# Reshaping a nanobody against a sigma-54 modulation protein

A glutamate projects from a β-strand of the sigma-54 modulation protein of Flavobacteriaceae, a negative charge set among lysines, a tyrosine and nonpolar side chains. The nanobody studied here was modelled over this spot. Every structure and every effect on binding described below was computed, and none was measured.

Target sequence, possibly one domain of the protein: MKINFQSVNFNADQKLVNFIQEKLDKLESHFDNVIHANVYLKVENTNNKENKISEILLSIPGEGVICKKKSTRFEVGVDECVSSLQRQLRKRKKKFNANVA

Starting nanobody: EVQLVESGGGLVQAGGSLRLFCAASGFTISSADMAWLRQAPGKRREWVAMILTGGGTFYADSVKDRFTISRDNAKNTVSLQMNSLKPEDTAIYFCAALESFADDDYLRVSHWGQGTQVTVSS

The predicted pose of the binder on its target:
């Protein structure tokens, strides 16, 4: 899928970019209505080792599913986001009917 | 008590610009994921833009590169800069605070504003 990357306070290397691409492509293979993803990666200016912020939006027609995680490594946070996004895609019908109106 | 109050709506010609504001009270806006949604007559409410607590900004495809969401923590406001407006952007625009992403229902709105009308004439 098409992924728009943003990185703040660090340079995302190609290995990280490829890791995220592969995880999101695998997610897309199970859901045929995903249009693209927006990925926001940030290193916070703190002494805390859990200072990696990952925020991911998957665009679907008329809506989106979103996750955010804070972690010690981007790969961990992204992996957790992908798991959350998959659960949200499976539940999308119920959530949309119950809470938007 | 949490309140969200939208302002800045109005009538504008196609190609024009508007800036919407959302003033929050009863919570600190930097601690919440915030969104703008819109609803055109006879249509479902749709997401327009989001700003998350980490600082990430996200847009619907129909408004990408034309709209900009931003947050002013000192004023406790979220704004939506809308450029290159089209007649299809005509809608009631709502400011929303989103619920925590800790459970499986992540696109839940916890609080709504009352909305501000934006009308784009051709």
């Amino acid at each position: 899928m098409k992924i728009n990357f943003q990185s703040v306070n660090f340079n995302a290397d190609q290995k990280l970019v490829n890791f995220i691409q592969e995880k999101l492509d695998k997610l897309e293979s199970h859901f045929d209505n995903v249009i693209h993803a927006n990925v926001y990666l940030k290193v916070e200016n703190t002494n805390n080792k859990e200072n990696k912020i990952s925020e991911i939006l998957l665009s679907i027609p008329g809506e989106g599913v979103i996750c955010k995680k804070k972690s010690t490594r981007f790969e961990v946070g992204v992996d957790e986001c992908v798991s959350s996004l998959q659960r949200q895609l499976r539940k999308r019908k119920k959530k949309f009917n119950a809470n938007v109106a | 008590e949490v309140q969200l109050v939208e302002s800045g709506g109005g009538l504008v010609q196609a190609g024009g610009s508007l800036r919407l504001f959302c003033a929050a009270s009863g919570f600190t806006i930097s601690s919440a994921d915030m969104a703008w949604l819109r609803q055109a007559p006879g249509k479902r409410r749709e997401w327009v833009a989001m700003i998350l607590t980490g600082g990430g900004t996200f847009y619907a495809d129909s408004v990408k590169d034309r709209f900009t969401i931003s947050r002013d923590n000192a004023k406790n406001t979220v704004s939506l800069q809308m450029n290159s407006l089209k007649p299809e952007d005509t809608a009631i625009y709502f400011c929303a605070a989103l619920e925590s992403f800790a459970d499986d229902d992540y696109l839940r709105v916890s609080h709504w504003g009352q909305g501000t009308q934006v009308t784009v004439s051709s």

Residues are numbered sequentially along each chain, without an antibody numbering scheme. The glutamate, target E55, faced the nanobody's CDR2 loop, hydrogen bonding to the backbone of binder G54 and G56 and touching binder L52 and F58. In CDR1, D33 formed a salt bridge with target K68, while CDR3 lay along the target from E63 to K68 and reached K91.

A script chose the mutations. Each variant was built on the best design so far, the incumbent, and compared with it.

## Variant 1

Together, G54K, G56H, F58T and D104Q were predicted to impair binding. In the starting design, the two CDR2 glycines offered their backbones to target E55, F58 covered target N38, E55, L57 and I66, and D104 paired with target K91. The variant could not be placed reliably. It may have crowded the loop while giving up aromatic packing and a salt bridge.

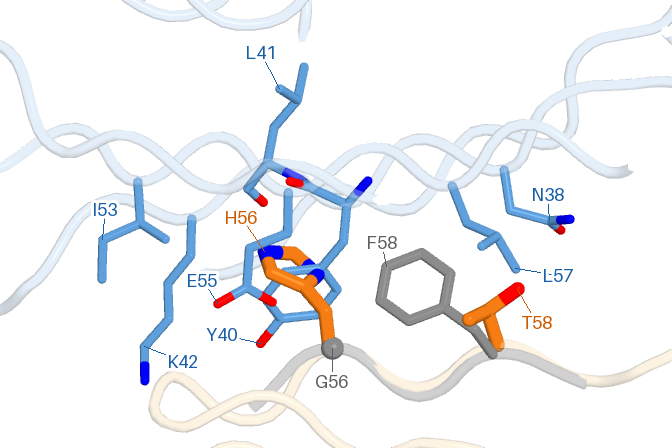
F58T and G56H, overlaid on the earlier pose near target N38, Y40, E55 and L57, with old side chains gray, new ones orange and target residues blue. Here and below, any dashes link polar atoms that lie close in one sampled model; the description keeps to bonds found in a majority of the models.

## Variant 2

Predicted affinity fell sharply with G54D and F101R, and no dependable pose emerged. The backbone of binder G54 had bonded to target Y40, K42 and E55, so an aspartate there might repel the glutamate. In CDR3, F101 had rested on target I66 and K68, where arginine could likewise meet its own charge.

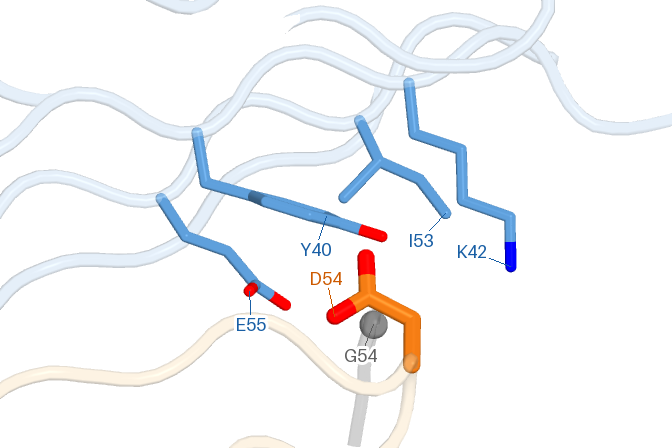
G54D, overlaid on the earlier pose beside target Y40, K42, I53 and E55.

## Variant 3

With G56H and R108M, the nanobody was far less likely to bind, by the model. Binder R108 in CDR3 had only grazed target K95, whereas G56 made a backbone hydrogen bond to target E55. Glycine allows close approaches and turns that histidine may not, making G56H the likelier cause, though there was no trustworthy structure to check.

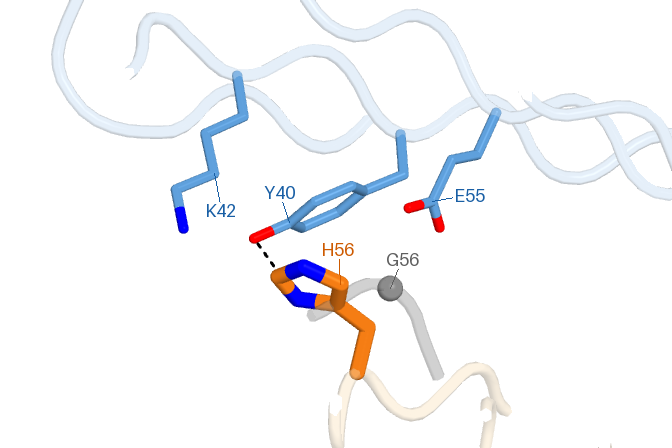
G56H near target Y40, K42 and E55.

## Variant 4

The pair G54S and D105G was predicted to improve binding. Binder S54 kept a backbone hydrogen bond to target K42 and also bonded to E55, a natural partner for a small hydroxyl. In CDR3, D105 had only brushed target K91 and K95, but G105 made a backbone-to-backbone hydrogen bond with target I66.

The pose shifted: binder F58 gained packing on target Y40, while binder T53 and G56 lost their bonds to target K68 and E55, respectively. Either mutation could have supplied the benefit, and both were carried forward in the new incumbent.

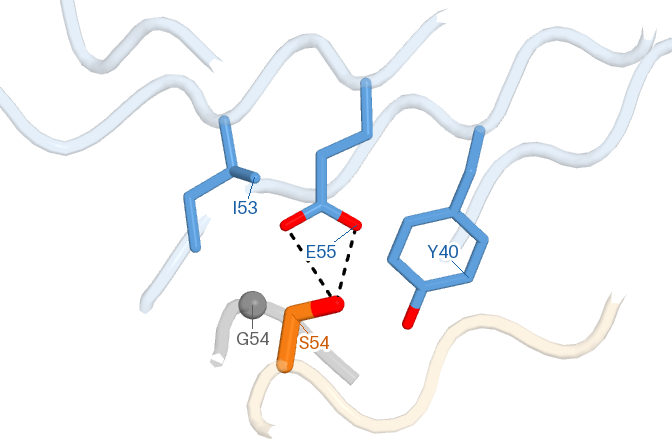
G54S beside target Y40, I53 and E55.

## Variant 5

Combining S54R with F58Y caused a large drop in predicted affinity and left the pose uncertain. Arginine might seem a good partner for target E55, but it needs much more room than the serine bonded there. Binder F58 had lain against target N38, Y40, E55, L57 and I66, where an added hydroxyl may also have been hard to accommodate.

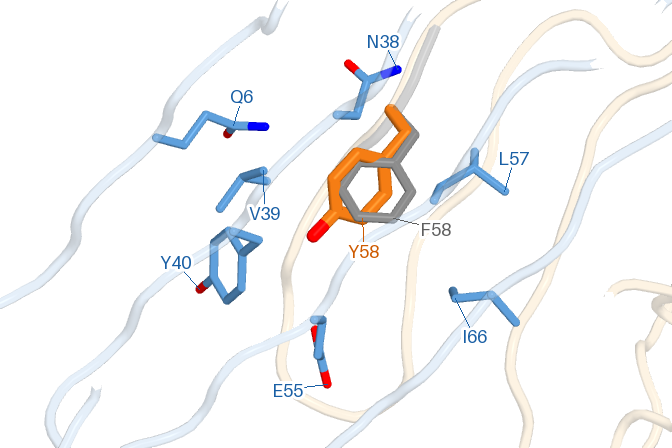
F58Y, overlaid on the earlier pose among target N38, Y40, E55, L57 and I66.

## Variant 6

S54G, T57I, F101T and Y106V made binding less likely, by the model. In a shifted pose, the restored glycine bonded through its backbone to target Y40 and E55. Binder G56 regained its bond to E55, and binder L52 added packing on target K68.

The losses probably outweighed this. Binder position 57 gave up a backbone bond to target Q6, and position 101 left target I66. Y106 in CDR3 had spread across target E63, V65, Q88 and R92, but the shorter valine scarcely reached Q88.

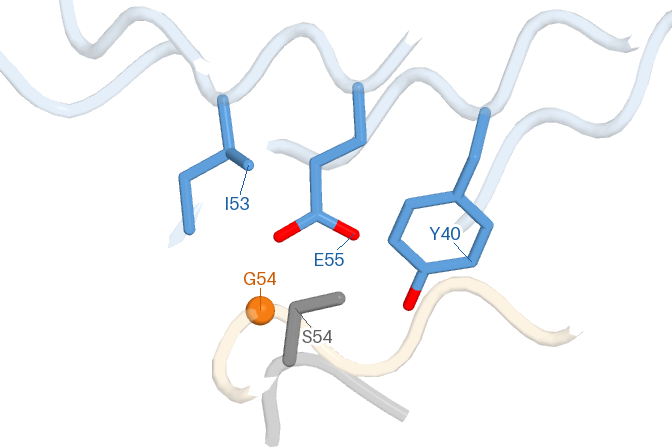
S54G next to target Y40, I53 and E55.

## Variant 7

The set D33E, L52D, G56L and Y59S was predicted to impair binding severely. No convincing complex was obtained. Binder L52 had leaned on target E55 and I66, an acid and a hydrocarbon that would both be poor neighbours for aspartate. Lengthening D33 may also have disturbed its salt bridge to target K68. Binder G56 and Y59 had made only glancing contacts.

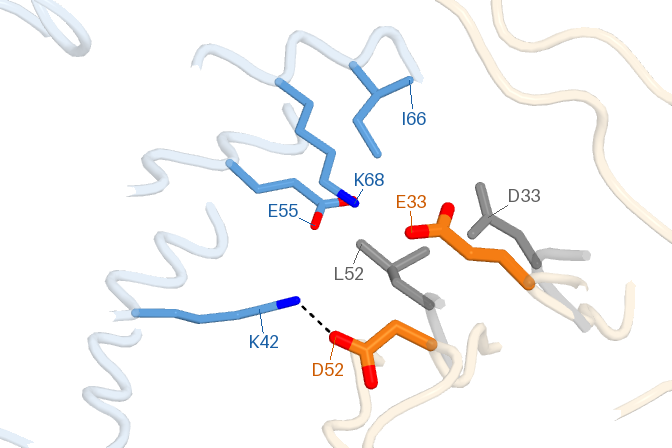
L52D and D33E with target K42, E55, I66 and K68.

## Variant 8

After L52F, S54F, T57N and D104L, predicted affinity fell steeply. Binder L52 and S54 had both sat against target E55, so two phenyl rings could have overfilled that space while removing the serine hydroxyl. T57 had bonded to target Q6 through its backbone, and D104 had only skimmed the target helix. Without a reliable pose, crowding remained an inference.

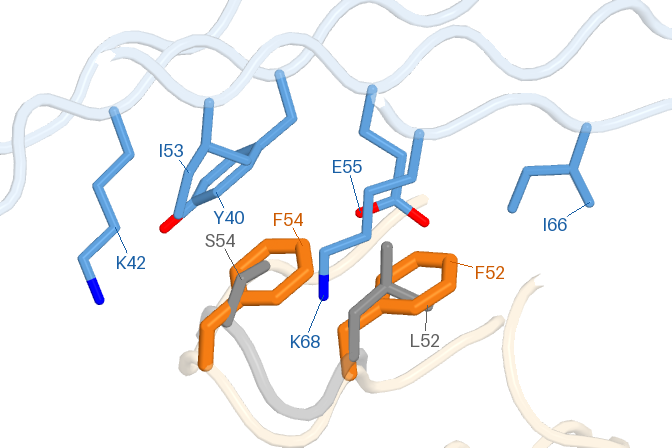
S54F and L52F near target Y40, K42, E55 and I66.

## Variant 9

The model rated a nanobody carrying T57V, D104E, G105K and Y106M less likely to bind. Binder V57 kept only a faint touch on target Q6, and E104 hardly reached target S84 and R87. K105 lacked the glycine's backbone bond to target I66, and M106 retained only target Q88 from the tyrosine's broad footprint. A new hydrogen bond from binder K64 to target N4 apparently did not make up for these losses.

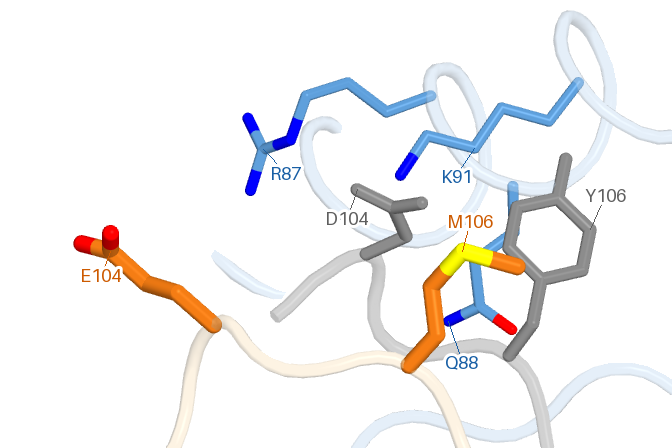
Y106M and D104E near target R87, Q88 and K91, with the old binder overlaid on the new pose.

## Variant 10

L52Y, F58I, D104S and G105W lowered predicted affinity greatly, and the model found no secure placement. Binder G105 had lain backbone to backbone with target I66, an approach that tryptophan could obstruct. In CDR2, the variant also added bulk beside target E55 and removed the flat ring of F58, so several causes were plausible.

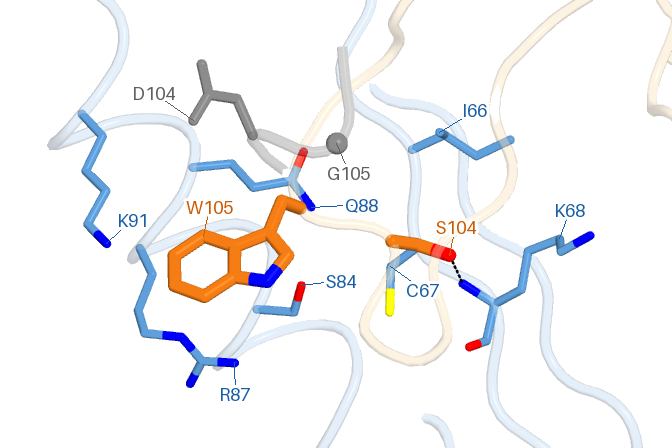
G105W and D104S beside target I66, C67, K68, S84 and Q88.

## Variant 11

Binding became much less likely, by the model, with S54Y and D103L. Binder D103 in CDR3 had no lasting target contact, which points toward the serine bonded to target K42 and E55. As in the variants with arginine or phenylalanine there, no reliable pose was found, suggesting little room at position 54. An effect of D103L on loop shape could not be excluded.

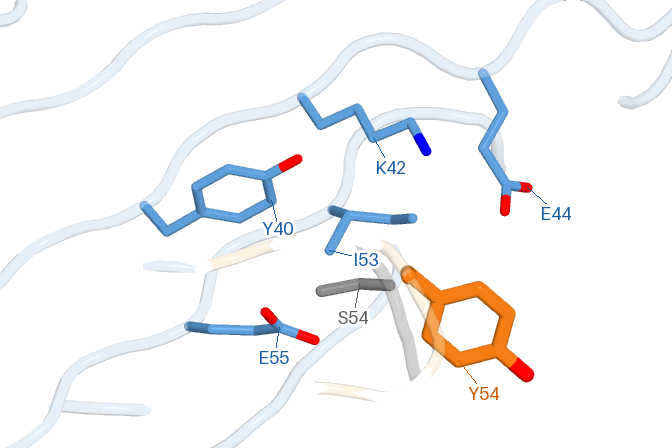
S54Y, overlaid on the earlier pose near target Y40, K42, I53 and E55.

## Variant 12

G55A and Y106L together brought a large predicted loss of binding, with no settled pose. Binder G55 had only brushed target Y40, so its contacts explain little, although even a methyl group can strain a glycine-rich turn. Leucine may also have failed to reproduce the tyrosine's reach from target E63 and V65 to Q88 and R92.

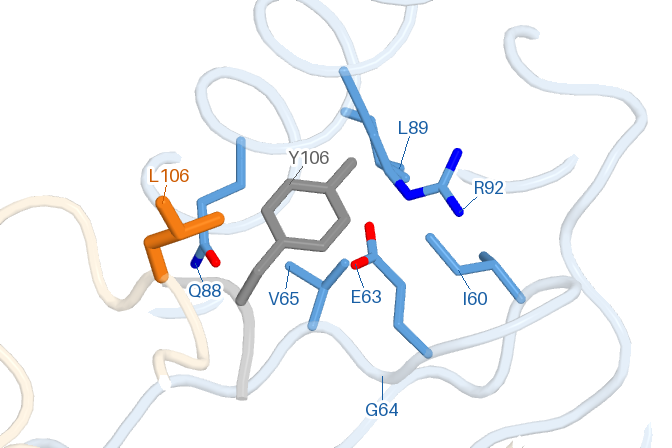
Y106L among target E63, V65, Q88 and R92.

## Variant 13

Predicted affinity dropped far below the incumbent's with D33A and Y106I. Alanine removed the charge that paired with target K68, and isoleucine replaced the ring lying across target E63, V65, Q88 and R92. The variant could not be positioned with confidence, and the two effects could not be separated.

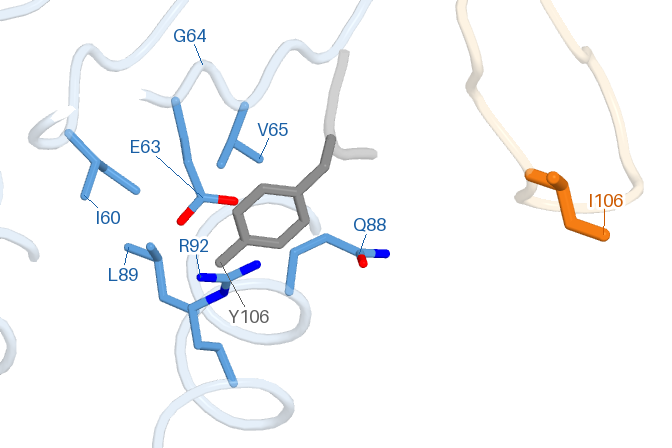
Y106I, overlaid on the earlier pose near target E63, V65, Q88 and R92.

## Variant 14

The combination G55R, F58L, D104T and L107R was predicted to weaken binding greatly, and its pose was unresolved. Binder F58 and L107 had converged from CDR2 and CDR3 on target L57 and I66, with L107 also bonding to the backbone of target G64. Shrinking one and charging the other probably left this nonpolar patch poorly covered. Binder G55 and D104 had been marginal contacts.

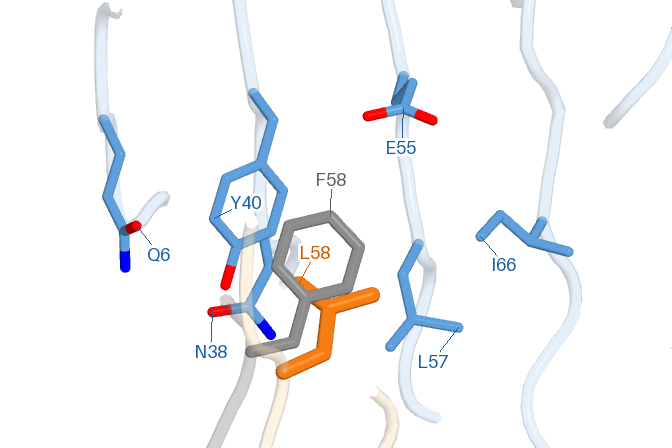
F58L with target N38, Y40, E55, L57 and I66.

## Variant 15

Introducing D104Q and Y106Q reduced predicted affinity. Binder position 104 stayed at the fringe, lightly touching target Q88 before and after. Q106, however, held none of the tyrosine's contacts with target E63, V65, Q88 and R92. The simplest reading is that a flexible polar side chain could not supply the packing surface needed there.

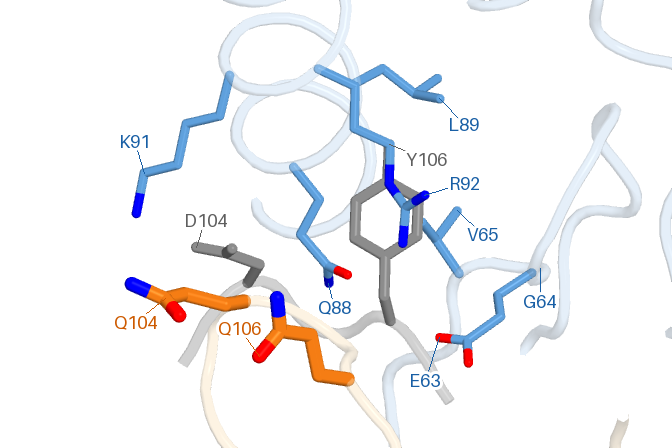
Y106Q and D104Q near target E63, V65, Q88, K91 and R92.

## Variant 16

With G56V, T57Q, F58I and Y106Q, the model judged binding far less likely and gave no credible pose. Y106Q had appeared in the milder setback of variant 15, so the CDR2 mutations probably added damage. They put a branched residue in the glycine-rich turn, altered the residue bonded to target Q6 and removed the ring covering target L57 and I66.

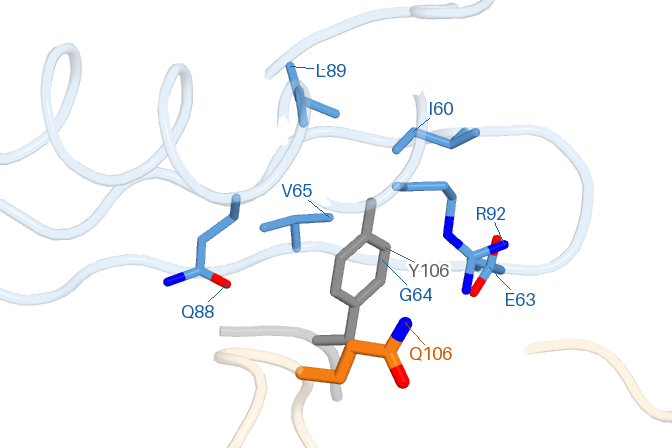
Y106Q, overlaid on the earlier pose beside target E63, V65, Q88 and R92.

## Variant 17

With L52T, T53D, Y106I and R108Y, predicted affinity rose sharply. Binder T52 still rested against target E55 and added a hydrogen bond that leucine's side chain could not make. Position 53, previously without a stable contact, formed a salt bridge to target K68, although its new negative charge also lay close to target E55.

The pose shifted, and CDR3 settled differently. Binder I106 nestled against target V65, C67, S84 and L85, a largely nonpolar surface between strand and helix. Y108 hydrogen bonded to target Q88, whereas the arginine had held no steady partner. The backbones of binder D103, D104 and G105 gained bonds to target K69, S84 and K68, respectively.

Y106I had also been part of a large predicted loss in variant 13, so its value may depend on the accompanying mutations, and none can be credited alone. All four passed into the new incumbent.

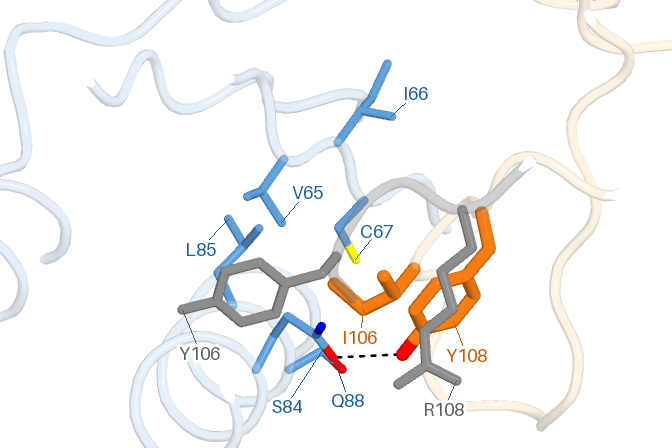
Y106I and R108Y with target V65, C67, S84, L85 and Q88, the old binder overlaid on the new pose.

## Variant 18

The CDR1 mutations I29F and D33A left predicted affinity about the same. Binder position 29 had no consistent target contact in either form. A33 lost the salt bridge and packing with target K68, and binder L107 also came off that lysine, but binder S54 gained a hydrogen bond to it. That bond, with binder D53 available nearby, may have made D33 dispensable. The incumbent was retained.

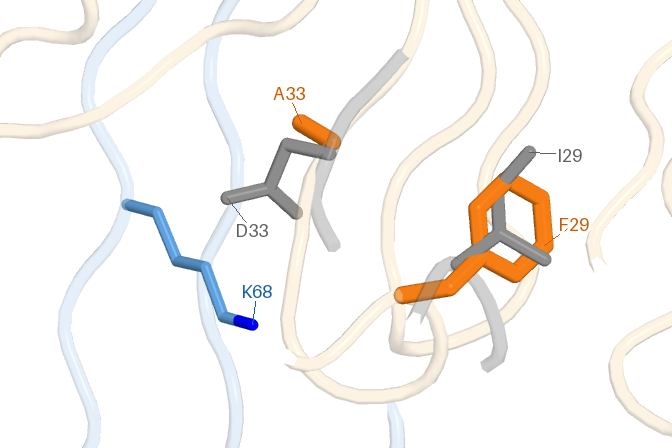
D33A and I29F with target K68.

## Variant 19

D33Q, M50F, S54I and Y108Q were predicted to impair binding heavily, leaving no dependable pose. Binder S54 had fitted against target Y40, K42, I53 and E55, and isoleucine there would add bulk and remove a hydroxyl. Phenylalanine may also have been too rigid where binder M50 met target I66. The glutamines removed a charge facing target K68 and the tyrosine bonded to target Q88.

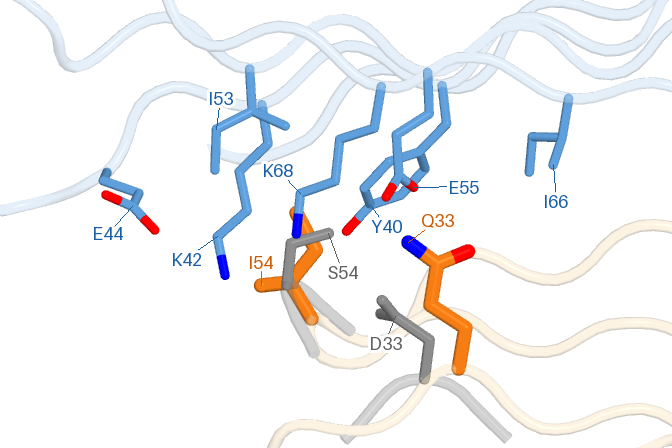
S54I and D33Q near target Y40, K42, I53, E55 and K68.

## What this target wants from a binder

The best design was variant 17, which carried L52T, T53D, G54S, D105G, Y106I and R108Y. Its predicted binding was far better than that of the starting nanobody, though confidence in the modelled interface was only moderate.

Final nanobody: EVQLVESGGGLVQAGGSLRLFCAASGFTISSADMAWLRQAPGKRREWVAMITDSGGTFYADSVKDRFTISRDNAKNTVSLQMNSLKPEDTAIYFCAALESFADDGILYVSHWGQGTQVTVSS

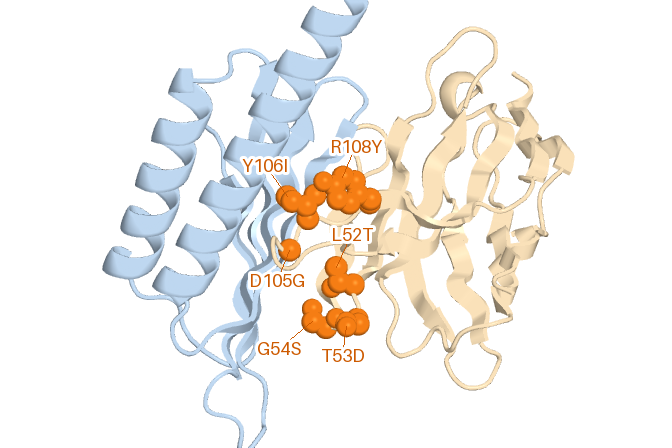
The whole final complex, with the target pale blue, the binder pale orange and side chains that differ from the start as orange spheres.

Around target E55, the predictions favored small hydroxyl-bearing residues: threonine at binder position 52 and serine at 54. They also favored keeping binder F58 over target Y40, L57 and I66. Target K68 was met by acids at binder positions 33 and 53, although D33 appeared expendable in the final design.

In CDR3, the predictions favored a backbone running close along the target strand, with binder G105 bonded to target K68 and binder L107 both bonded to and packed against target I66. Position 106 did best with a substantial packing side chain, tyrosine in the earlier pose and isoleucine in the final one, where binder Y108 also reached target Q88.

The predictions argued against anything larger than serine at binder position 54, aromatic or acidic residues at 52, glutamine at 106, bulk at 105, and replacing G55, G56, F58 or L107. Because every variant combined mutations, these preferences are inferences, best supported where the pattern recurred: a compact CDR2 turn, an intact F58 and good packing at position 106.